# Side-chain replacements in a minibinder for 3-dehydroquinate dehydratase

The target is 3-dehydroquinate dehydratase, an enzyme of the shikimate pathway. Its site comprises an exposed strand, the loops at either end and an adjacent helix.

Target sequence: MPPDDVSGRHLTPDAADSGEPPTVLLLSGPNLNLLGTRQPEIYGSATLADHVRTATDTAESLGLSVEAVATNAEAEAVEAIHRARGRNRAIVVNPGAFTHYSWALHDALAAFEGPVIELHLSNPDAREPWRRTSVVAPVATGTIAGFGGDGYRLAIAAVARLLDLG

Starting binder, 70 residues: VVRRRLRRPAPGGPPFRLKNRAKRPPTEAELARDIALMNAALDEVEAMKASGEVGPDDPVTIEIVIEDER

Every structure and outcome here comes from computation, and nothing is measured. Each trial alters the running best, initially the starting binder, and its replacements carry forward only where stated.

## Trial 1

Problem: On the binder's helix, M38 rests against target L154, A157 and A158, while D43 forms a salt bridge with target R161. What does M38->W/D43->Y do?

Solution: The pair is predicted to be harmful. No reliable pose emerges, so crowding by tryptophan and loss of the charge pair remain only possible causes.

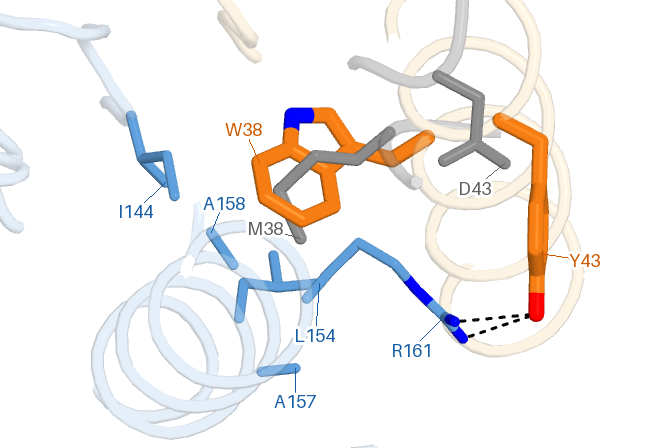
M38->W/D43->Y near target L154, A158 and R161, with old side chains gray, new ones orange and target residues blue. These views use one predicted model apiece and draw its polar contacts as dashes; the text goes by what most predictions agree on, which may be fewer bonds.

## Trial 2

Problem: Binder E28 forms a salt bridge with target R153. How does the uncharged replacement E28->Q fare?

Solution: Predicted affinity is about the same. The variant's placement is uncertain, but the charge appears dispensable.

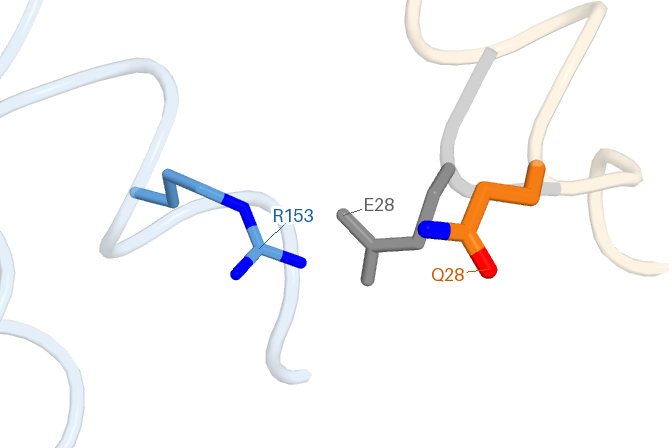
E28->Q beside target R153.

## Trial 3

Problem: On the binder's strand, F16 contacts target I117, T141, G142 and I144, with backbone hydrogen bonds to T141 and T143. What follows from F16->S?

Solution: Predicted affinity decreases. The complex cannot be modelled confidently, but small, polar serine probably leaves the hydrophobic isoleucine patch uncovered.

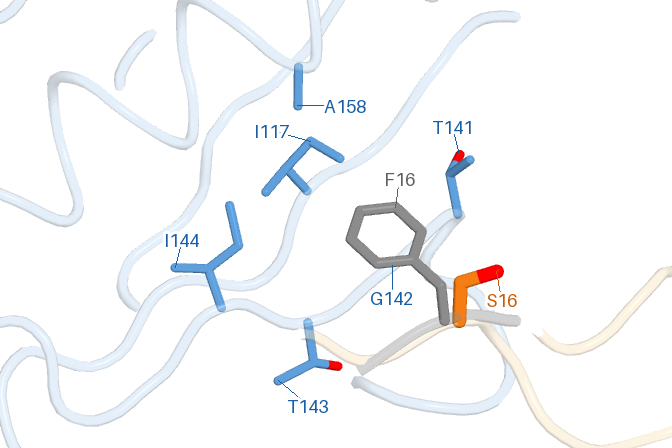
F16->S near target I117, G142 and I144.

## Trial 4

Problem: D34, in the binder's helix, only grazes target F147 and L154. Does D34->P matter?

Solution: The variant is predicted to bind worse. There is no dependable pose to inspect, though proline may distort the helix.

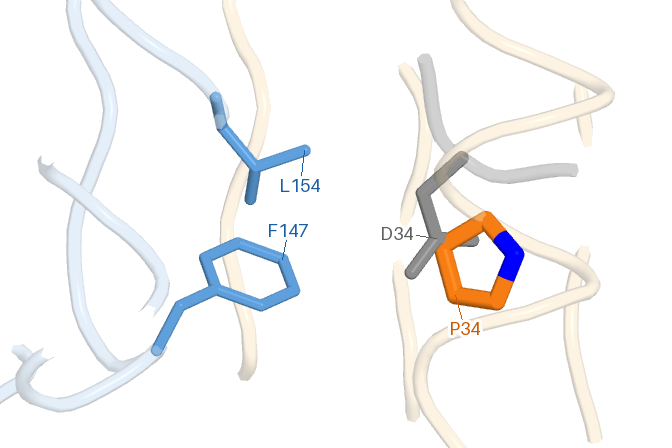
D34->P near target F147 and L154.

## Trial 5

Problem: P15, in the loop just before the binder's strand, lies against target T141. What does P15->M change?

Solution: Predicted affinity increases greatly, making this the running best. M15 keeps the contact and forms a backbone hydrogen bond with T141. Binder F16 also reaches target A158, binder P26 meets target D150, and binder R21 forms a salt bridge with target D125. Methionine has the backbone NH that proline lacks, which may improve pairing with the target strand.

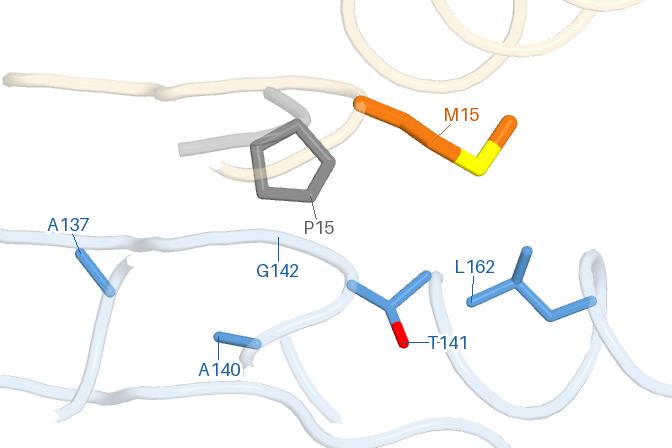
P15->M near target A140, T141 and L162.

## Trial 6

Problem: Binder L18 and N20 hydrogen-bond along the target backbone between T143 and G146, and both touch target F147. Binder G13 brushes target A137 and P138, and binder R17 brushes target T143. What happens with G13->W/R17->Q/L18->Y/N20->H?

Solution: The set is predicted to be very harmful and yields no trustworthy pose. Larger rings at 18 and 20 might disrupt strand pairing, but no replacement can be singled out.

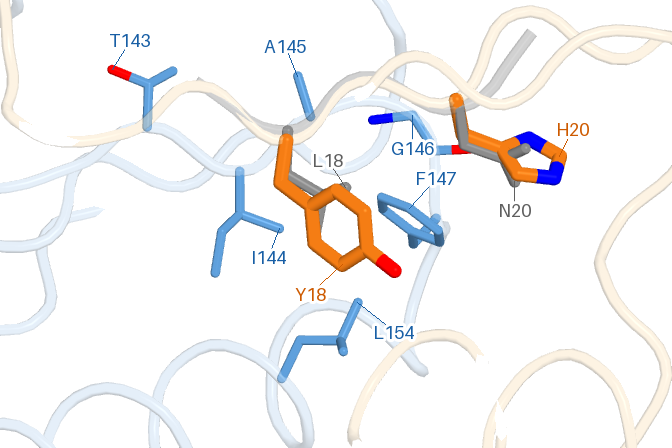
L18->Y/N20->H near target T143, A145 and F147.

## Trial 7

Problem: Binder E28 pairs with target R153, and binder D34 now leans on target F147. How does E28->Y/D34->L compare?

Solution: Predicted affinity is lower. Y28 finds no lasting partner, while L34 touches target F147 and L154. Binder L18 gains target I144, but binder M38 loses L154. Since removing the charge at 28 is tolerated in trial 2, tyrosine itself or the rearranged packing seems the likelier cause.

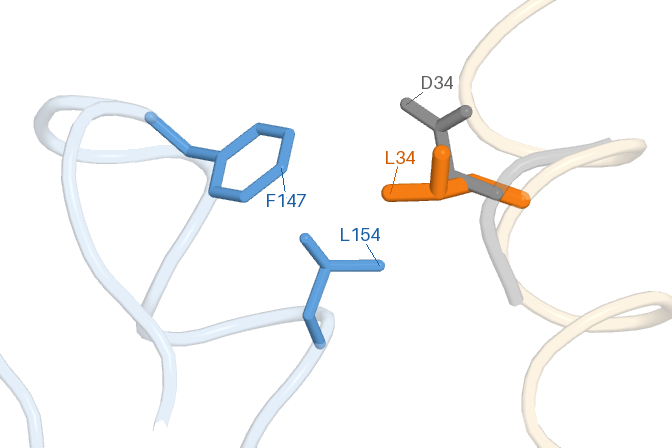
D34->L beside target F147 and L154.

## Trial 8

Problem: Binder loop residue P14 sits against target G142 and T143. What is the effect of P14->Y?

Solution: It is predicted to be harmful. Y14 merely skims target A140, T141 and L162, suggesting that compact, rigid proline seats this loop better.

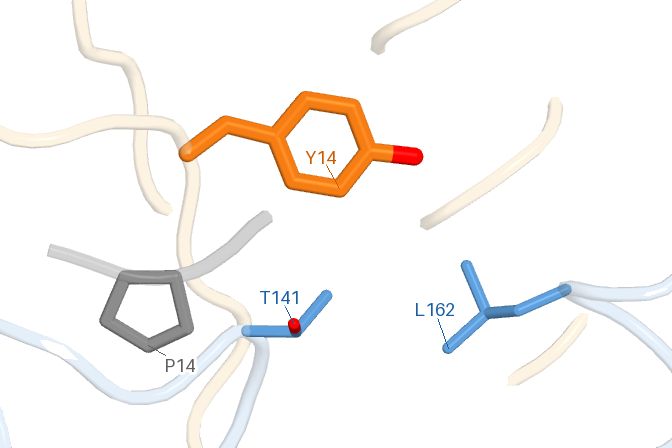
P14->Y near target T141 and L162, with the old binder laid onto the new pose.

## Trial 9

Problem: On the binder's helix, N39 touches target R161, and L42 touches target R161 and L162. What comes of N39->L/L42->I?

Solution: The pair is predicted to be helpful and enters the running best. L39 stays against R161, while I42 contacts target A158 and L162. Among other shifts, binder M15 gains target L162 and binder M38 gains target I144, while binder E46 loses a salt bridge to R161. A better nonpolar fit may explain the gain, though neither replacement is isolated.

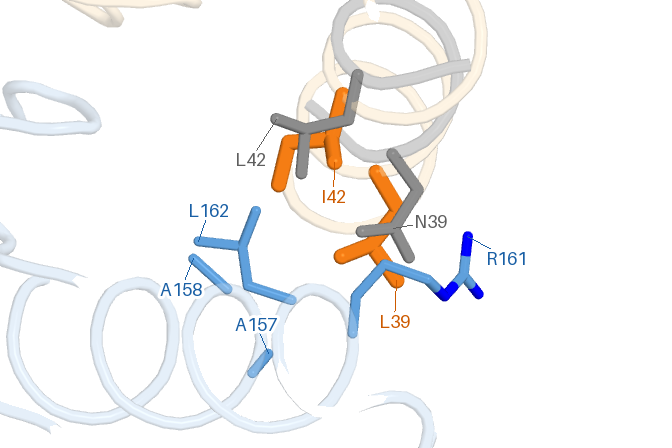
N39->L/L42->I near target A158, R161 and L162.

## Trial 10

Problem: In the binder's loops, P11 and K23 have no stable target contact, and R21 grazes target N123. On its helix, E46 grazes target L162. What does P11->F/R21->D/K23->S/E46->F do?

Solution: The variant is predicted to bind better and becomes the running best. D21 hydrogen-bonds to N123, and F46 covers target L162 and L165. F11 and S23 remain unengaged, and binder G13 loses a backbone hydrogen bond to target P138. Either D21 or F46 could contribute, but this trial cannot apportion credit.

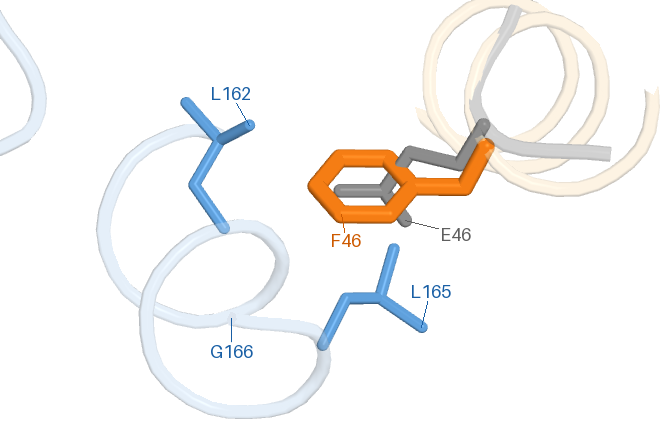
E46->F beside target L162, L165 and G166.

## Trial 11

Problem: Binder N20 hydrogen-bonds to target A145 and G146, and binder L31 lies against target D150, R153 and L154. Binder L39 and I66 touch target R161 and F147, respectively. How does N20->I/L31->D/L39->Q/I66->V fare?

Solution: Predicted affinity decreases sharply, and no convincing pose is found. Isoleucine cannot make asparagine's side-chain hydrogen bonds, and D31 may repel target D150, but the four effects are entangled.

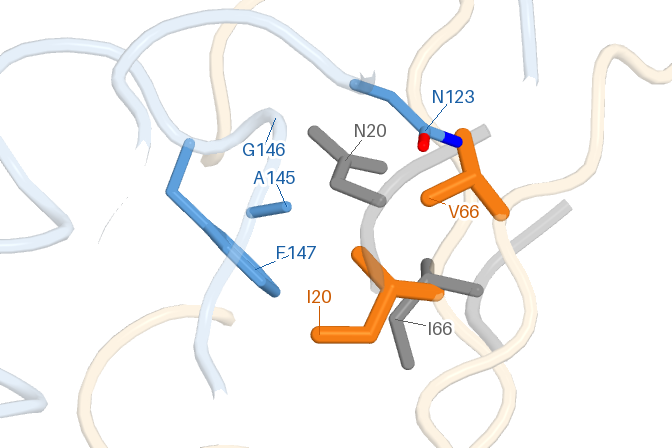
N20->I/I66->V near target A145, G146 and F147, with the variant laid onto the earlier design's pose.

## Trial 12

Problem: Binder M15 bonds to the backbone of target T141 and touches target L162, while binder loop residue P25 has no consistent partner. What follows from M15->P/P25->R?

Solution: The variant is predicted to bind worse. R25 gains a salt bridge with target D150. P15 still touches T141 but loses L162, and the backbone bond to T141 passes to binder F16. Given trial 5, proline is the likely cause.

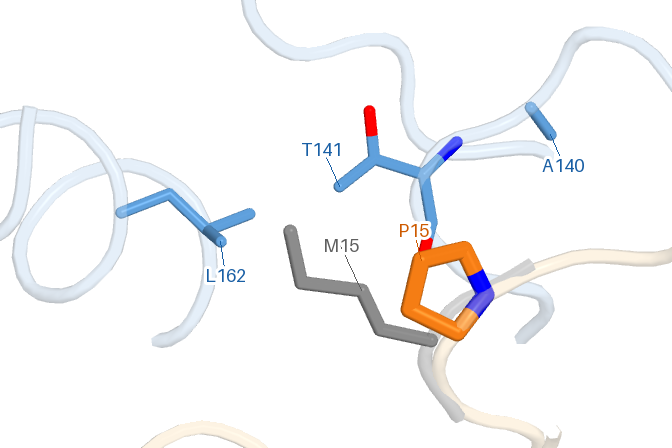
M15->P near target A140, T141 and L162.

## Trial 13

Problem: Binder strand residue L18 contacts target F147 and L154. Binder helix residues D34, I35 and L39 touch target F147, L154 and R161, respectively. What does L18->I/D34->V/I35->W/L39->V do?

Solution: Predicted affinity is essentially unchanged. I18 keeps the backbone pairing and trades L154 for target I144. V34 adds L154, W35 adds target R153 and A157, and V39 retains R161. Binder E28 and L31 both lose R153, among other shifts, so gains and losses may cancel.

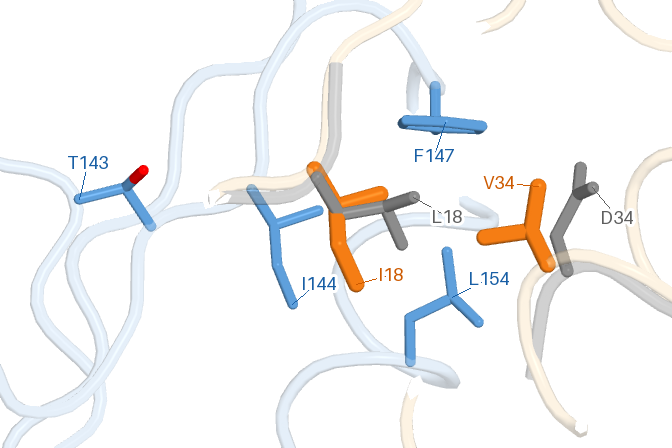
L18->I/D34->V near target I144, F147 and L154.

## Trial 14

Problem: Binder G13 lightly touches target A137, P138 and A140, and binder L31 rests on target D150, R153 and L154. How does G13->L/L31->T compare?

Solution: Predicted affinity is lower. L13 only brushes A137, while T31 hydrogen-bonds to D150 but loses R153 and L154. The polar bond may not repay the lost packing, although L13 could also contribute.

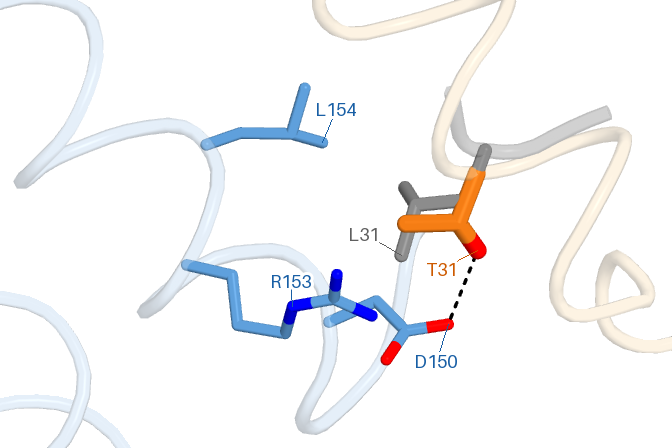
L31->T beside target D150, R153 and L154.

## Trial 15

Problem: Binder L39 lies along target R161. What does L39->V do alone?

Solution: It is predicted to be harmless, with no gain. V39 still contacts R161, so either aliphatic side chain seems to suit the nonpolar stem of arginine.

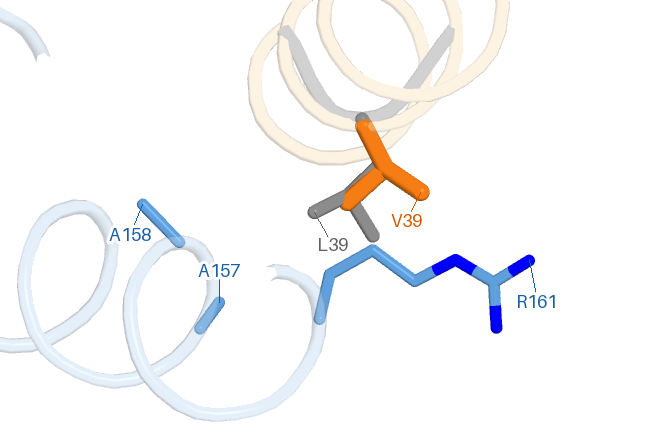
L39->V near target A157, A158 and R161.

## Trial 16

Problem: Binder F46 covers target L162 and L165. What happens with the reversal F46->E?

Solution: Predicted affinity holds about level. E46 scarcely reaches L162, and binder K19 gains contact with target N123. The ring appears unnecessary, which points to the other replacements in trial 10, possibly D21, as the source of that gain.

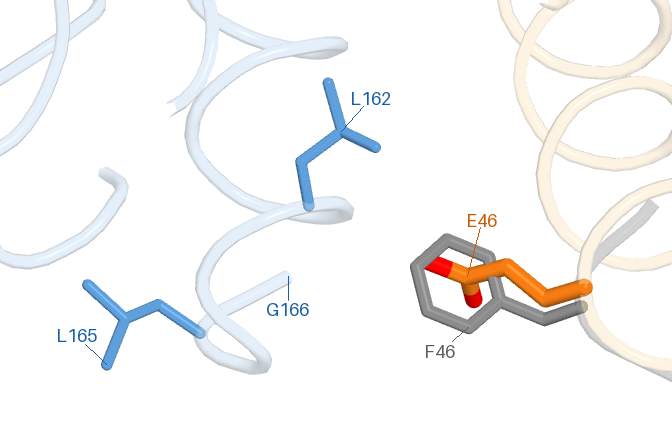
F46->E near target L162 and L165.

## Trial 17

Problem: Binder loop residue P26 makes glancing contact with target F147 and D150. What is the effect of P26->S?

Solution: The variant is predicted to bind about equally well. S26 has no persistent target contact, suggesting that this position is peripheral.

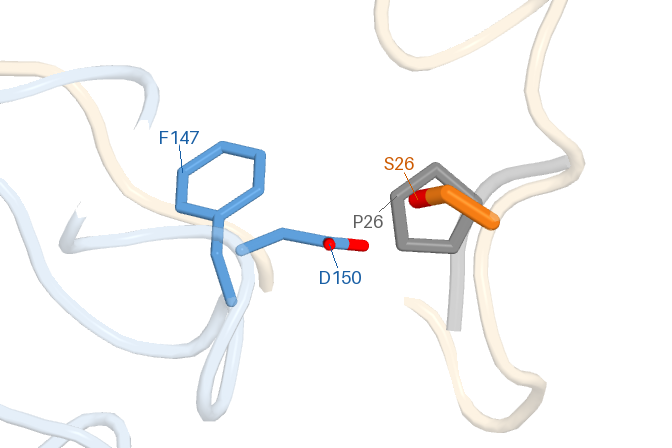
P26->S near target F147 and D150.

## What the target wants

The overall best comes from trial 10 and is predicted to bind far better than the start, with a confidently modelled interface. It carries P11->F/P15->M/R21->D/K23->S/N39->L/L42->I/E46->F.

Final binder: VVRRRLRRPAFGGPMFRLKNDASRPPTEAELARDIALMLAAIDEVFAMKASGEVGPDDPVTIEIVIEDER

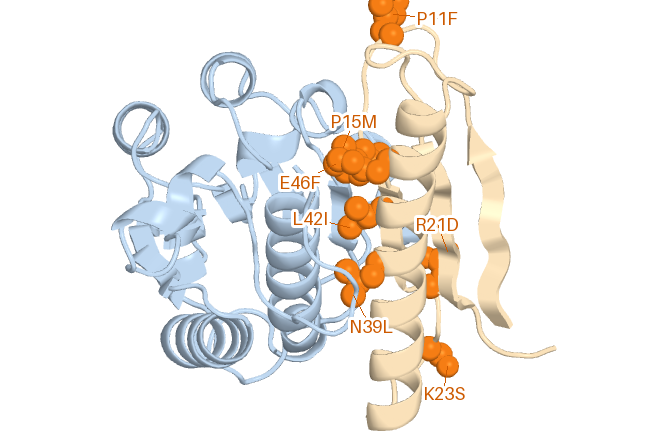
The final complex, with the target pale blue, the binder pale orange and side chains that differ from the start as orange spheres.

The predictions favor a binder that pairs its backbone with target T141, T143 and A145. Along that binder segment, they favor proline at 14, methionine over proline at 15, and a large hydrophobic side chain at 16 against target I117 and I144. Combined replacements suggest, less firmly, an aliphatic residue at 18 and hydrogen-bonding side chains at 20 and 21.

On the binder's helix, the predictions favor a nonpolar face against target L154, A158, R161 and L162: leucine at 31, a hydrophobic residue at 35, methionine at 38, leucine or valine at 39 and isoleucine at 42. Most of this evidence also comes from combinations. Proline at 26, the charge at 28 and the ring at 46 appear optional.

The clearest replacements to avoid are tyrosine at 14, proline at 15 or 34, and serine at 16. Polar residues at 31 and bulky rings at 18, 20 or 38 are also suspect, as they appear only in combinations predicted to bind worse.